# Fitting a helical minibinder to flavodoxin

The flavodoxin surface covered by this binder runs from a helical stretch across a short strand to several neighbouring loops. The binder is a 64-residue miniprotein with two helices and a short tail.

Target sequence: MSNKPIDLKKLVIYYSFEGNTRFIAEAIARSIDADILELKPKQEIASKGFMKYVWGGSQVVMKKRPELCPLDVDPLDYDVIFIGSPVWAWTFAPPLNTFFDAVKITKKKVALFSCNGGQNGKTFDNMEAVLQSNEVIGKIEFLDPLKKNKEKNAEKAEEWAKTIVNNL

Starting binder: DDEDLSEEERQEMDRPLFTAAIKKYLKLDELIEKGDSKNIEKLKALREKYGKLIMKLYKKNMSF

Predicted starting complex, target first:
Amino acid sequence: MSNKPIDLKKLVIYYSFEGNTRFIAEAIARSIDADILELKPKQEIASKGFMKYVWGGSQVVMKKRPELCPLDVDPLDYDVIFIGSPVWAWTFAPPLNTFFDAVKITKKKVALFSCNGGQNGKTFDNMEAVLQSNEVIGKIEFLDPLKKNKEKNAEKAEEWAKTIVNNL
Amino acid sequence: DDEDLSEEERQEMDRPLFTAAIKKYLKLDELIEKGDSKNIEKLKALREKYGKLIMKLYKKNMSF
Repeated sequence: MSNKPIDLKKLVIYYSFEGNTRFIAEAIARSIDADILELKPKQEIASKGFMKYVWGGSQVVMKKRPELCPLDVDPLDYDVIFIGSPVWAWTFAPPLNTFFDAVKITKKKVALFSCNGGQNGKTFDNMEAVLQSNEVIGKIEFLDPLKKNKEKNAEKAEEWAKTIVNNL
Repeated sequence: DDEDLSEEERQEMDRPLFTAAIKKYLKLDELIEKGDSKNIEKLKALREKYGKLIMKLYKKNMSF
């Protein structure tokens, strides 16, 4: 049996609130033929406008671990895992807390991506701290990709993801 | 002076203020929802004040 590195199972895991991170995650998954797993809180923030800042920030400050809908796939079955989050209050969003508590990813190749409104803060530092038993093989951030340079950001995500996979 | 601060240093100054504002907003929200206070209109005004502070500190640092 002559299997090549291109037979590696690839997964894109993400949480998205208003679609920025979903847009990037979908571009990545399509570009490398990866499976995709959306982290879906059982109850989502209903607030719009001003109140989304209060709710989003409060979830981070209070270190919330929102209950998630059942995961459609087992991340541990995959060889290469892309993990994406919006940046909330200078770090990754709380649904990833629940995910990291529930699924102990270890000895995997992981690539990190984020969507921010101007600053990434400690998002990757905090993700790396949780994922320290893994090999972090890439990191990339996007600035408001649905609002700013949408097509260029999709190309950036696709090129980055292909580079990650090609260097495996 | 603010102009001498790096973006990282500004974030470190803003984070405790943001955290405190969130906690105060949530406490005021709880008191208002329970309806126990004799000064409900004062509580609503304070909640709005902290809400504006939260927005000011947060607007450049979050993508949804």

All structures and binding effects described here are computed, not measured. Each candidate is compared with the parent sequence, the best design so far.

## The two helices

The first candidate, E33->K + Y58->W, is predicted to be very helpful and becomes the parent sequence. The starting binder has no reliable placement, whereas now W58, on helix 2, lies against target Y53, G56 and W88. Binder K33 makes no lasting contact. The broad indole plausibly anchors the binder between the target's rings, although neither substitution is tested alone.

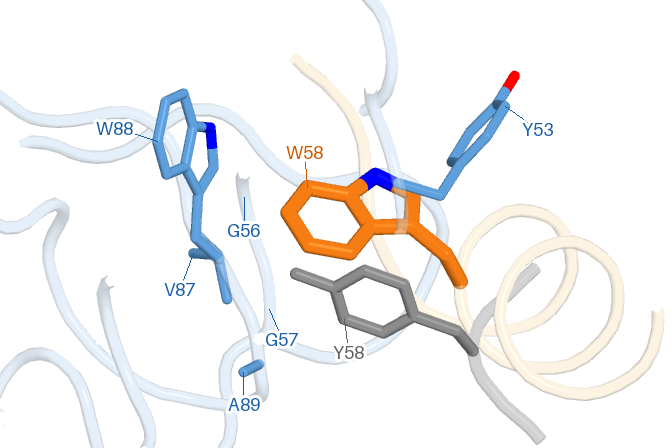
Y58->W near target Y53, G56 and W88, with the old side chain gray, the new one orange and target residues blue. These views use one predicted model apiece and draw its polar contacts as dashes; some don't hold up in repeat predictions, and the text doesn't count them.

On helix 1, E7->L is predicted to be harmless but no improvement, so the parent sequence stays. The glutamate only grazes target Q119, and leucine finds no steady partner, suggesting that little depends on this contact.

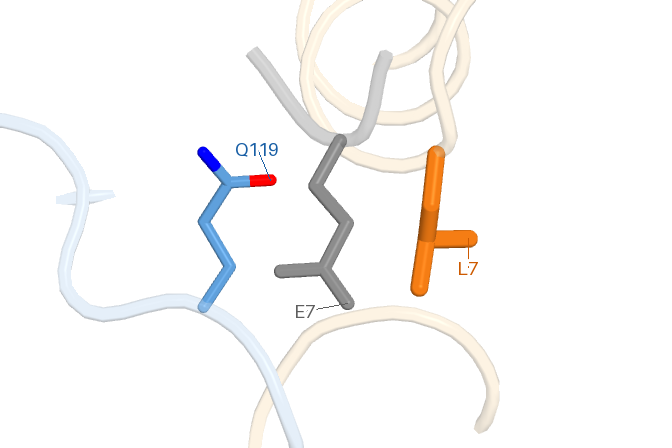
E7->L beside target Q119.

## The tail and the end of helix 2

For F64->T, the prediction is essentially neutral, and it is not kept. The terminal phenylalanine touches target F17, E18, K52, Y53 and W88. Threonine reaches only F17 and E18 but hydrogen-bonds with E18, including backbone to backbone, which may offset the lost packing.

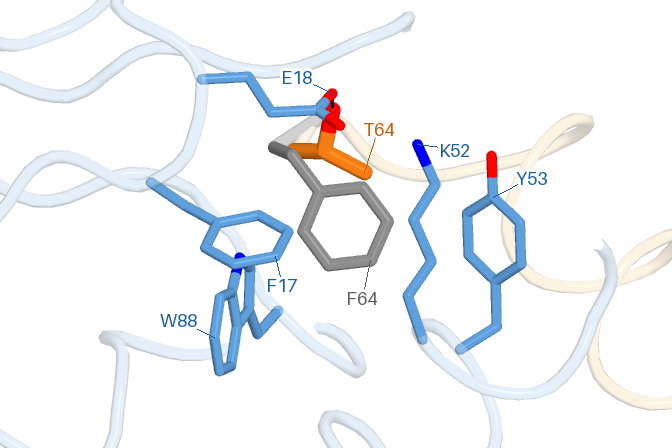
F64->T among target F17, E18, K52, Y53 and W88.

M62->F + F64->W is predicted to make little difference and is set aside. In the tail, M62 contacts target V87, W88, A89 and W90; phenylalanine gives up W88. Binder W64 extends to target W55 and G56, while binder S63 loses its hydrogen bond to target D144. Gains and losses may cancel.

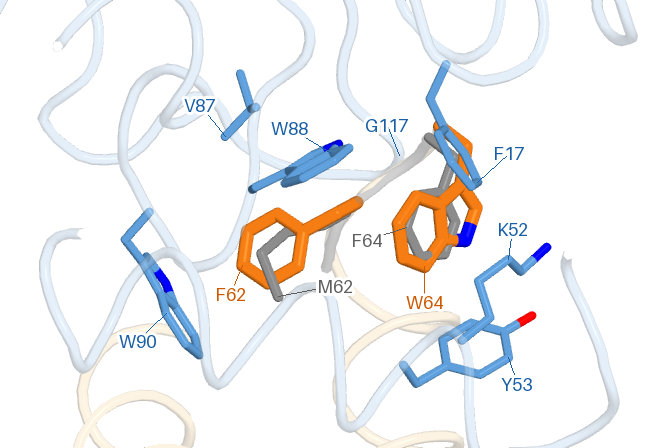
M62->F + F64->W near target F17, Y53, W88 and W90.

N61->Y, at the end of helix 2, is predicted to be helpful and is carried forward. Tyrosine retains asparagine's contacts with target W90 and Q119, and the backbone hydrogen bonding to target G118 and Q119 extends to G117. Binder Q11 and F64 also gain hydrogen bonds, to target W90 and E18 respectively. The larger side chain may seat this region better against the loops.

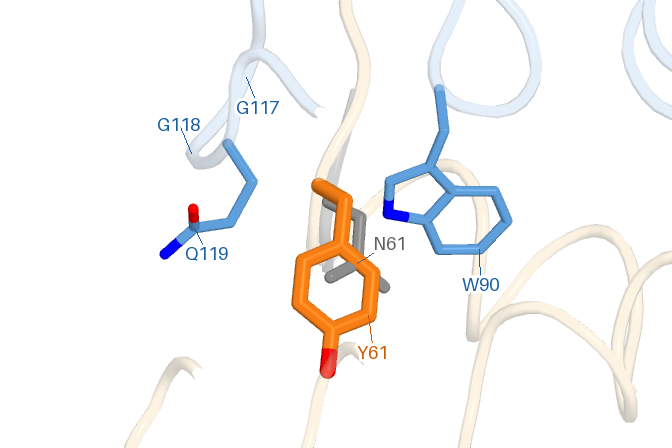
N61->Y beside target W90, G117, G118 and Q119.

Removing the hydroxyl with Y61->F is predicted to be very harmful, so tyrosine stays. Phenylalanine no longer rests against target W90 and Q119, and the backbone bonds to G117 and G118 disappear. An aromatic ring alone appears insufficient.

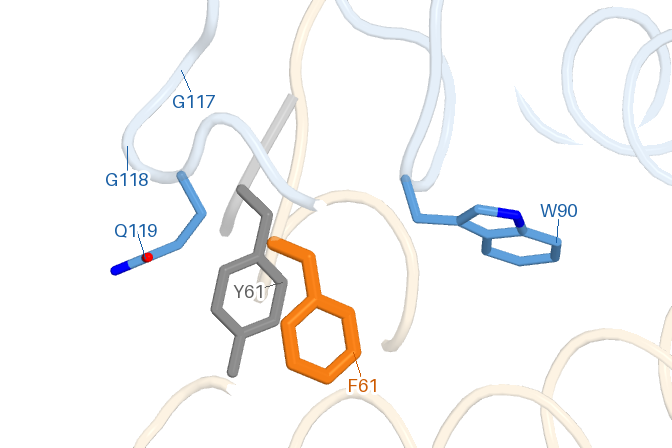
Y61->F with target W90, G117, G118 and Q119.

The pair Y25->F + F64->D is predicted to be strongly harmful. Binder position 25 keeps target F50 and V54 and adds M51, but D64 only skims the patch that phenylalanine covers. A carboxylate near target E18 may be unfavourable where neutral threonine is tolerated, though the two substitutions are not separated.

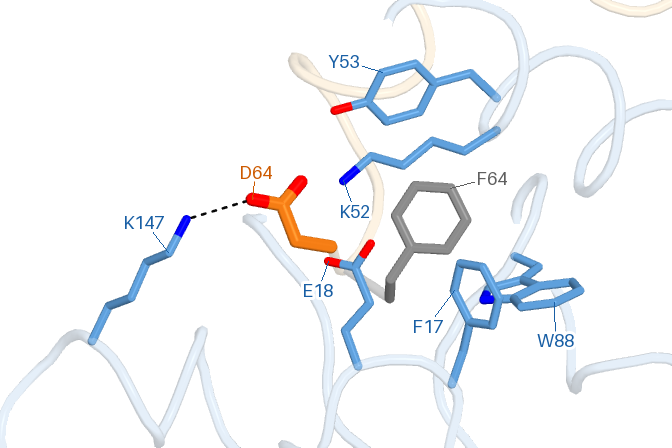
F64->D near target F17, E18, Y53 and K147.

## The helical faces

E7->K + M55->S is predicted to be harmful. Binder position 7 remains at the fringe, near target Q119. On helix 2, M55 spans target F50 and Y53, while serine reaches only Y53. The shorter reach could explain the loss, but the charge reversal may contribute.

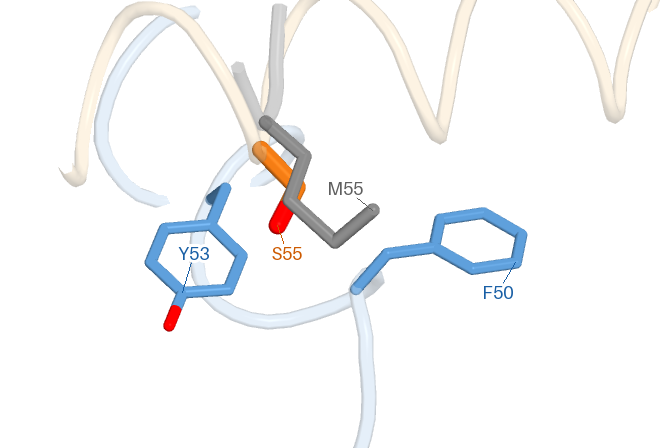
M55->S beside target F50 and Y53.

Two substitutions on helix 1, F18->L + I22->L, are together predicted to be harmful. F18 covers target G57, A89 and W90, of which leucine retains only W90. Position 22 keeps target V54, S58 and V61 but loses G57. Both positions remain hydrophobic, so shape probably matters: glycine leaves room that a well-fitted side chain can fill.

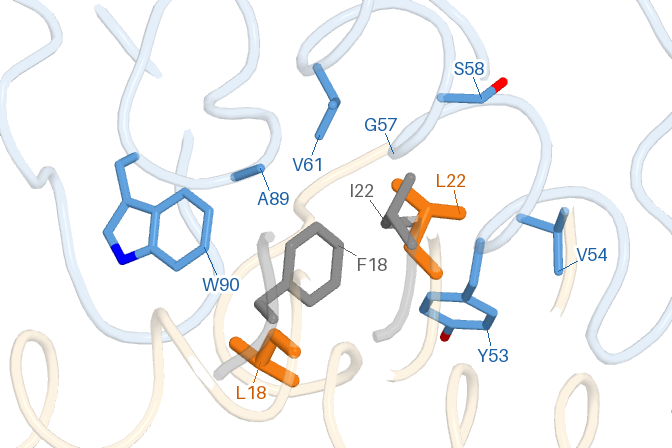
F18->L + I22->L against target V54, G57, V61, A89 and W90.

## Around the target's tryptophans

M55->K + M62->S is predicted to be helpful, and both enter the parent sequence. Lysine, with its long aliphatic stem, preserves the contacts with target F50 and Y53. Serine covers less than methionine but still touches target W88 and hydrogen-bonds to the A89 backbone, while binder S63 gains a backbone bond with target V87. A small residue may let the tail settle along the strand, although the credit belongs to the pair.

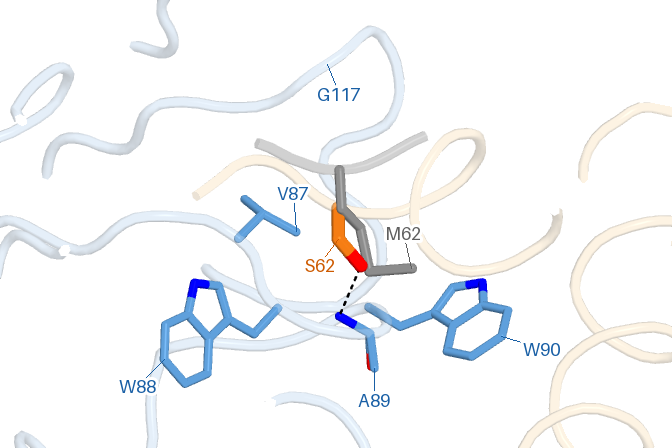
M62->S beside target V87, W88, A89 and W90.

In this new background, Y61->F is predicted to be very harmful. This time phenylalanine keeps the contacts with target W90 and Q119 and even adds backbone bonds to G117 and G118, which the current parent sequence lacks. The repeated result points to the hydroxyl, but the contacts do not explain its value.

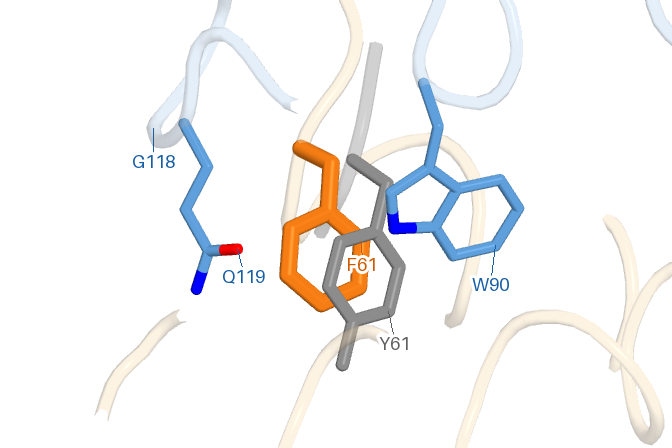
Y61->F near target W90, G118 and Q119.

The prediction for D14->Y + F64->L is strongly harmful. Binder position 14 only brushes target W90 before and after, and leucine retains all of phenylalanine's partners. Binder F18 loses target V61, but such modest changes leave the size of the penalty unexplained.

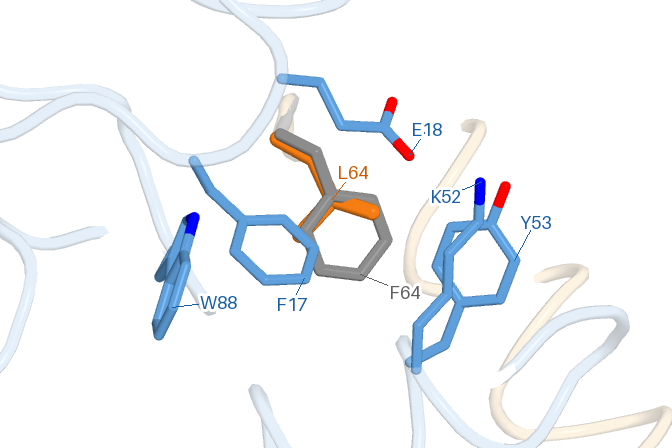
F64->L among target F17, E18, K52, Y53 and W88.

E7->D + S62->E is also predicted to be very harmful. Aspartate keeps a hydrogen bond to target Q119. Position 62, however, leaves target W88 and A89 for G117 and G118, and binder S63 loses its bonds to target V87 and W88. A long, charged residue may draw the tail off the strand.

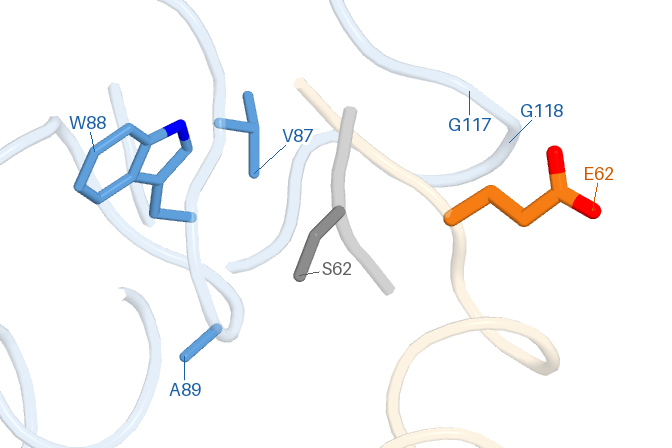
S62->E near target W88, A89, G117 and G118.

## Along the target's helical stretch

On its own, Y25->R is predicted to be harmful. The helix 1 tyrosine lies against target F50 and V54, whereas arginine retains only V54. This nonpolar patch probably suits a ring better than a flexible, charged chain.

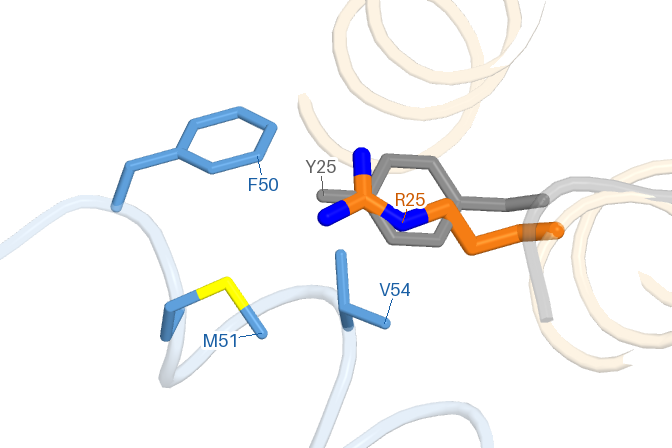
Y25->R beside target F50, M51 and V54.

Q11->Y + W58->Q is predicted to be severely harmful. Position 11 keeps target W90 but trades a hydrogen bond to Q119 for contact with K122. Glutamine at 58 bonds to the backbone of target Y53 yet abandons G56, G57 and W88. Losing the indole's broad surface is a likely cause, though it is not isolated.

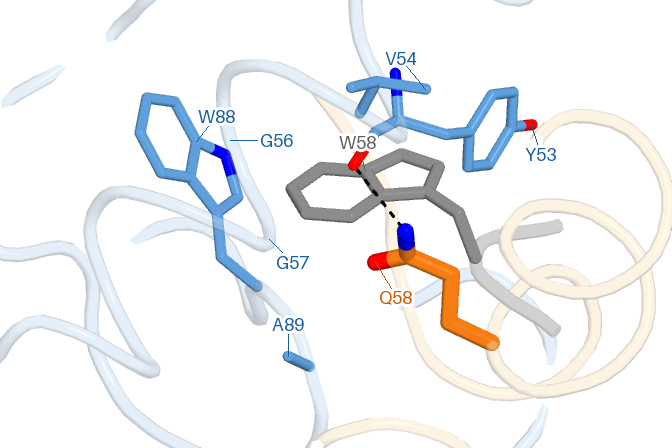
W58->Q among target Y53, G56, G57 and W88.

With F18->R, the predicted effect is very harmful. Phenylalanine bridges target G57 and V61 in the helix to A89 and W90 in the loop; with arginine, the binder cannot be placed reliably. Burying a charge among these nonpolar residues is probably costly.

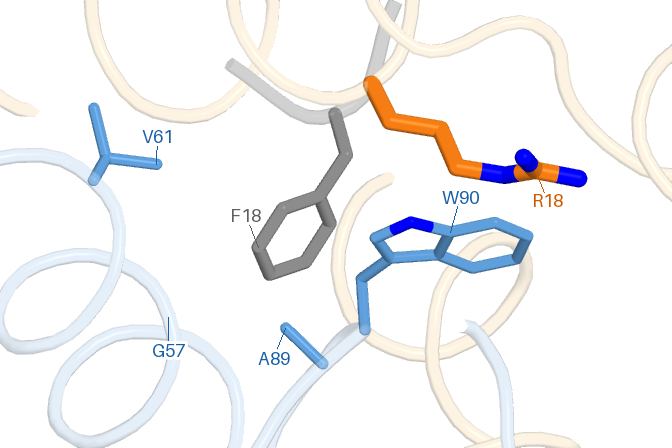
F18->R near target G57, V61, A89 and W90.

## The rims and centre of the interface

R15->L + L26->E is predicted to be strongly harmful. Binder position 15 still touches target W90. Position 26, formerly in glancing contact with target V54, S58 and M62, gains a hydrogen bond to S58. The contacts offer no clear cause, although both substitutions make the binder more negative.

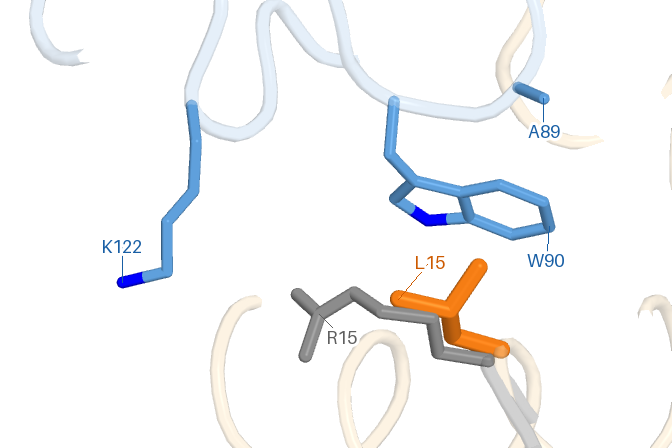
R15->L beside target A89, W90 and K122.

Next, Y61->H + S63->G is predicted to be harmful. Histidine retains target W90 but loses Q119. Glycine preserves the backbone's bonds to target V87 and W88, but lacks serine's contact with N116 and hydrogen bond to D144. Either loss could matter, as could a more flexible tail.

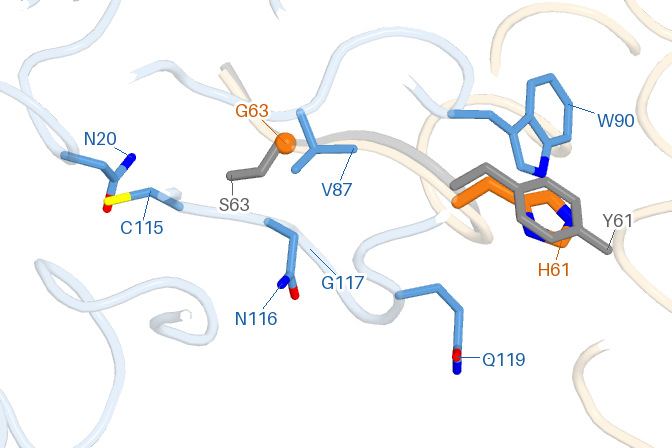
Y61->H + S63->G near target V87, W90, N116 and Q119.

T19->Q + W58->Y is predicted to be very harmful. In the parent sequence, T19 touches target V61, and W58 spans target Y53, G56, G57 and W88. This candidate has no dependable binding geometry, like the starting binder, which also carries Y58. That parallel suggests a need for tryptophan, though Q19 may contribute.

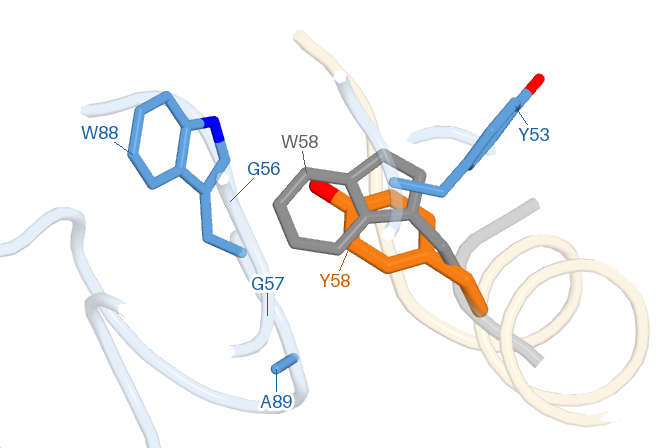
W58->Y among target Y53, G56, G57 and W88.

## The whole interface

The best design carries E33->K + M55->K + Y58->W + N61->Y + M62->S. It is predicted to be far better than the start, with a confidently modelled interface.

Final binder: DDEDLSEEERQEMDRPLFTAAIKKYLKLDELIKKGDSKNIEKLKALREKYGKLIKKLWKKYSSF

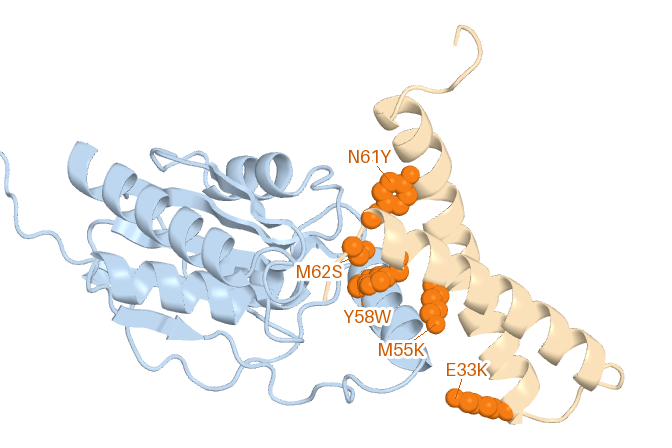
The final complex, with flavodoxin pale blue, the binder pale orange and side chains that differ from the start as orange spheres.

The predictions favor an aromatic centre, with binder F18 and W58 bridging the target's helix and its W88 to W90 segment. Binder I22 and Y25 extend the nonpolar coverage, and a long side chain at 55 reaches both target F50 and Y53. At binder position 61, beside target W90 and Q119, they favor tyrosine specifically.

In the tail, the models prefer small, polar S62 and S63, which hydrogen-bond along target V87 to A89 and to D144. Binder position 64 is more permissive, tolerating threonine or, alongside F62, tryptophan, though candidates with aspartate or leucine there fare badly.

The clearest things to avoid, by these predictions, are arginine at binder positions 18 or 25 and phenylalanine at 61. Paired substitutions also argue, less directly, against shrinking W58, putting leucines at 18 and 22, or placing glutamate at 62.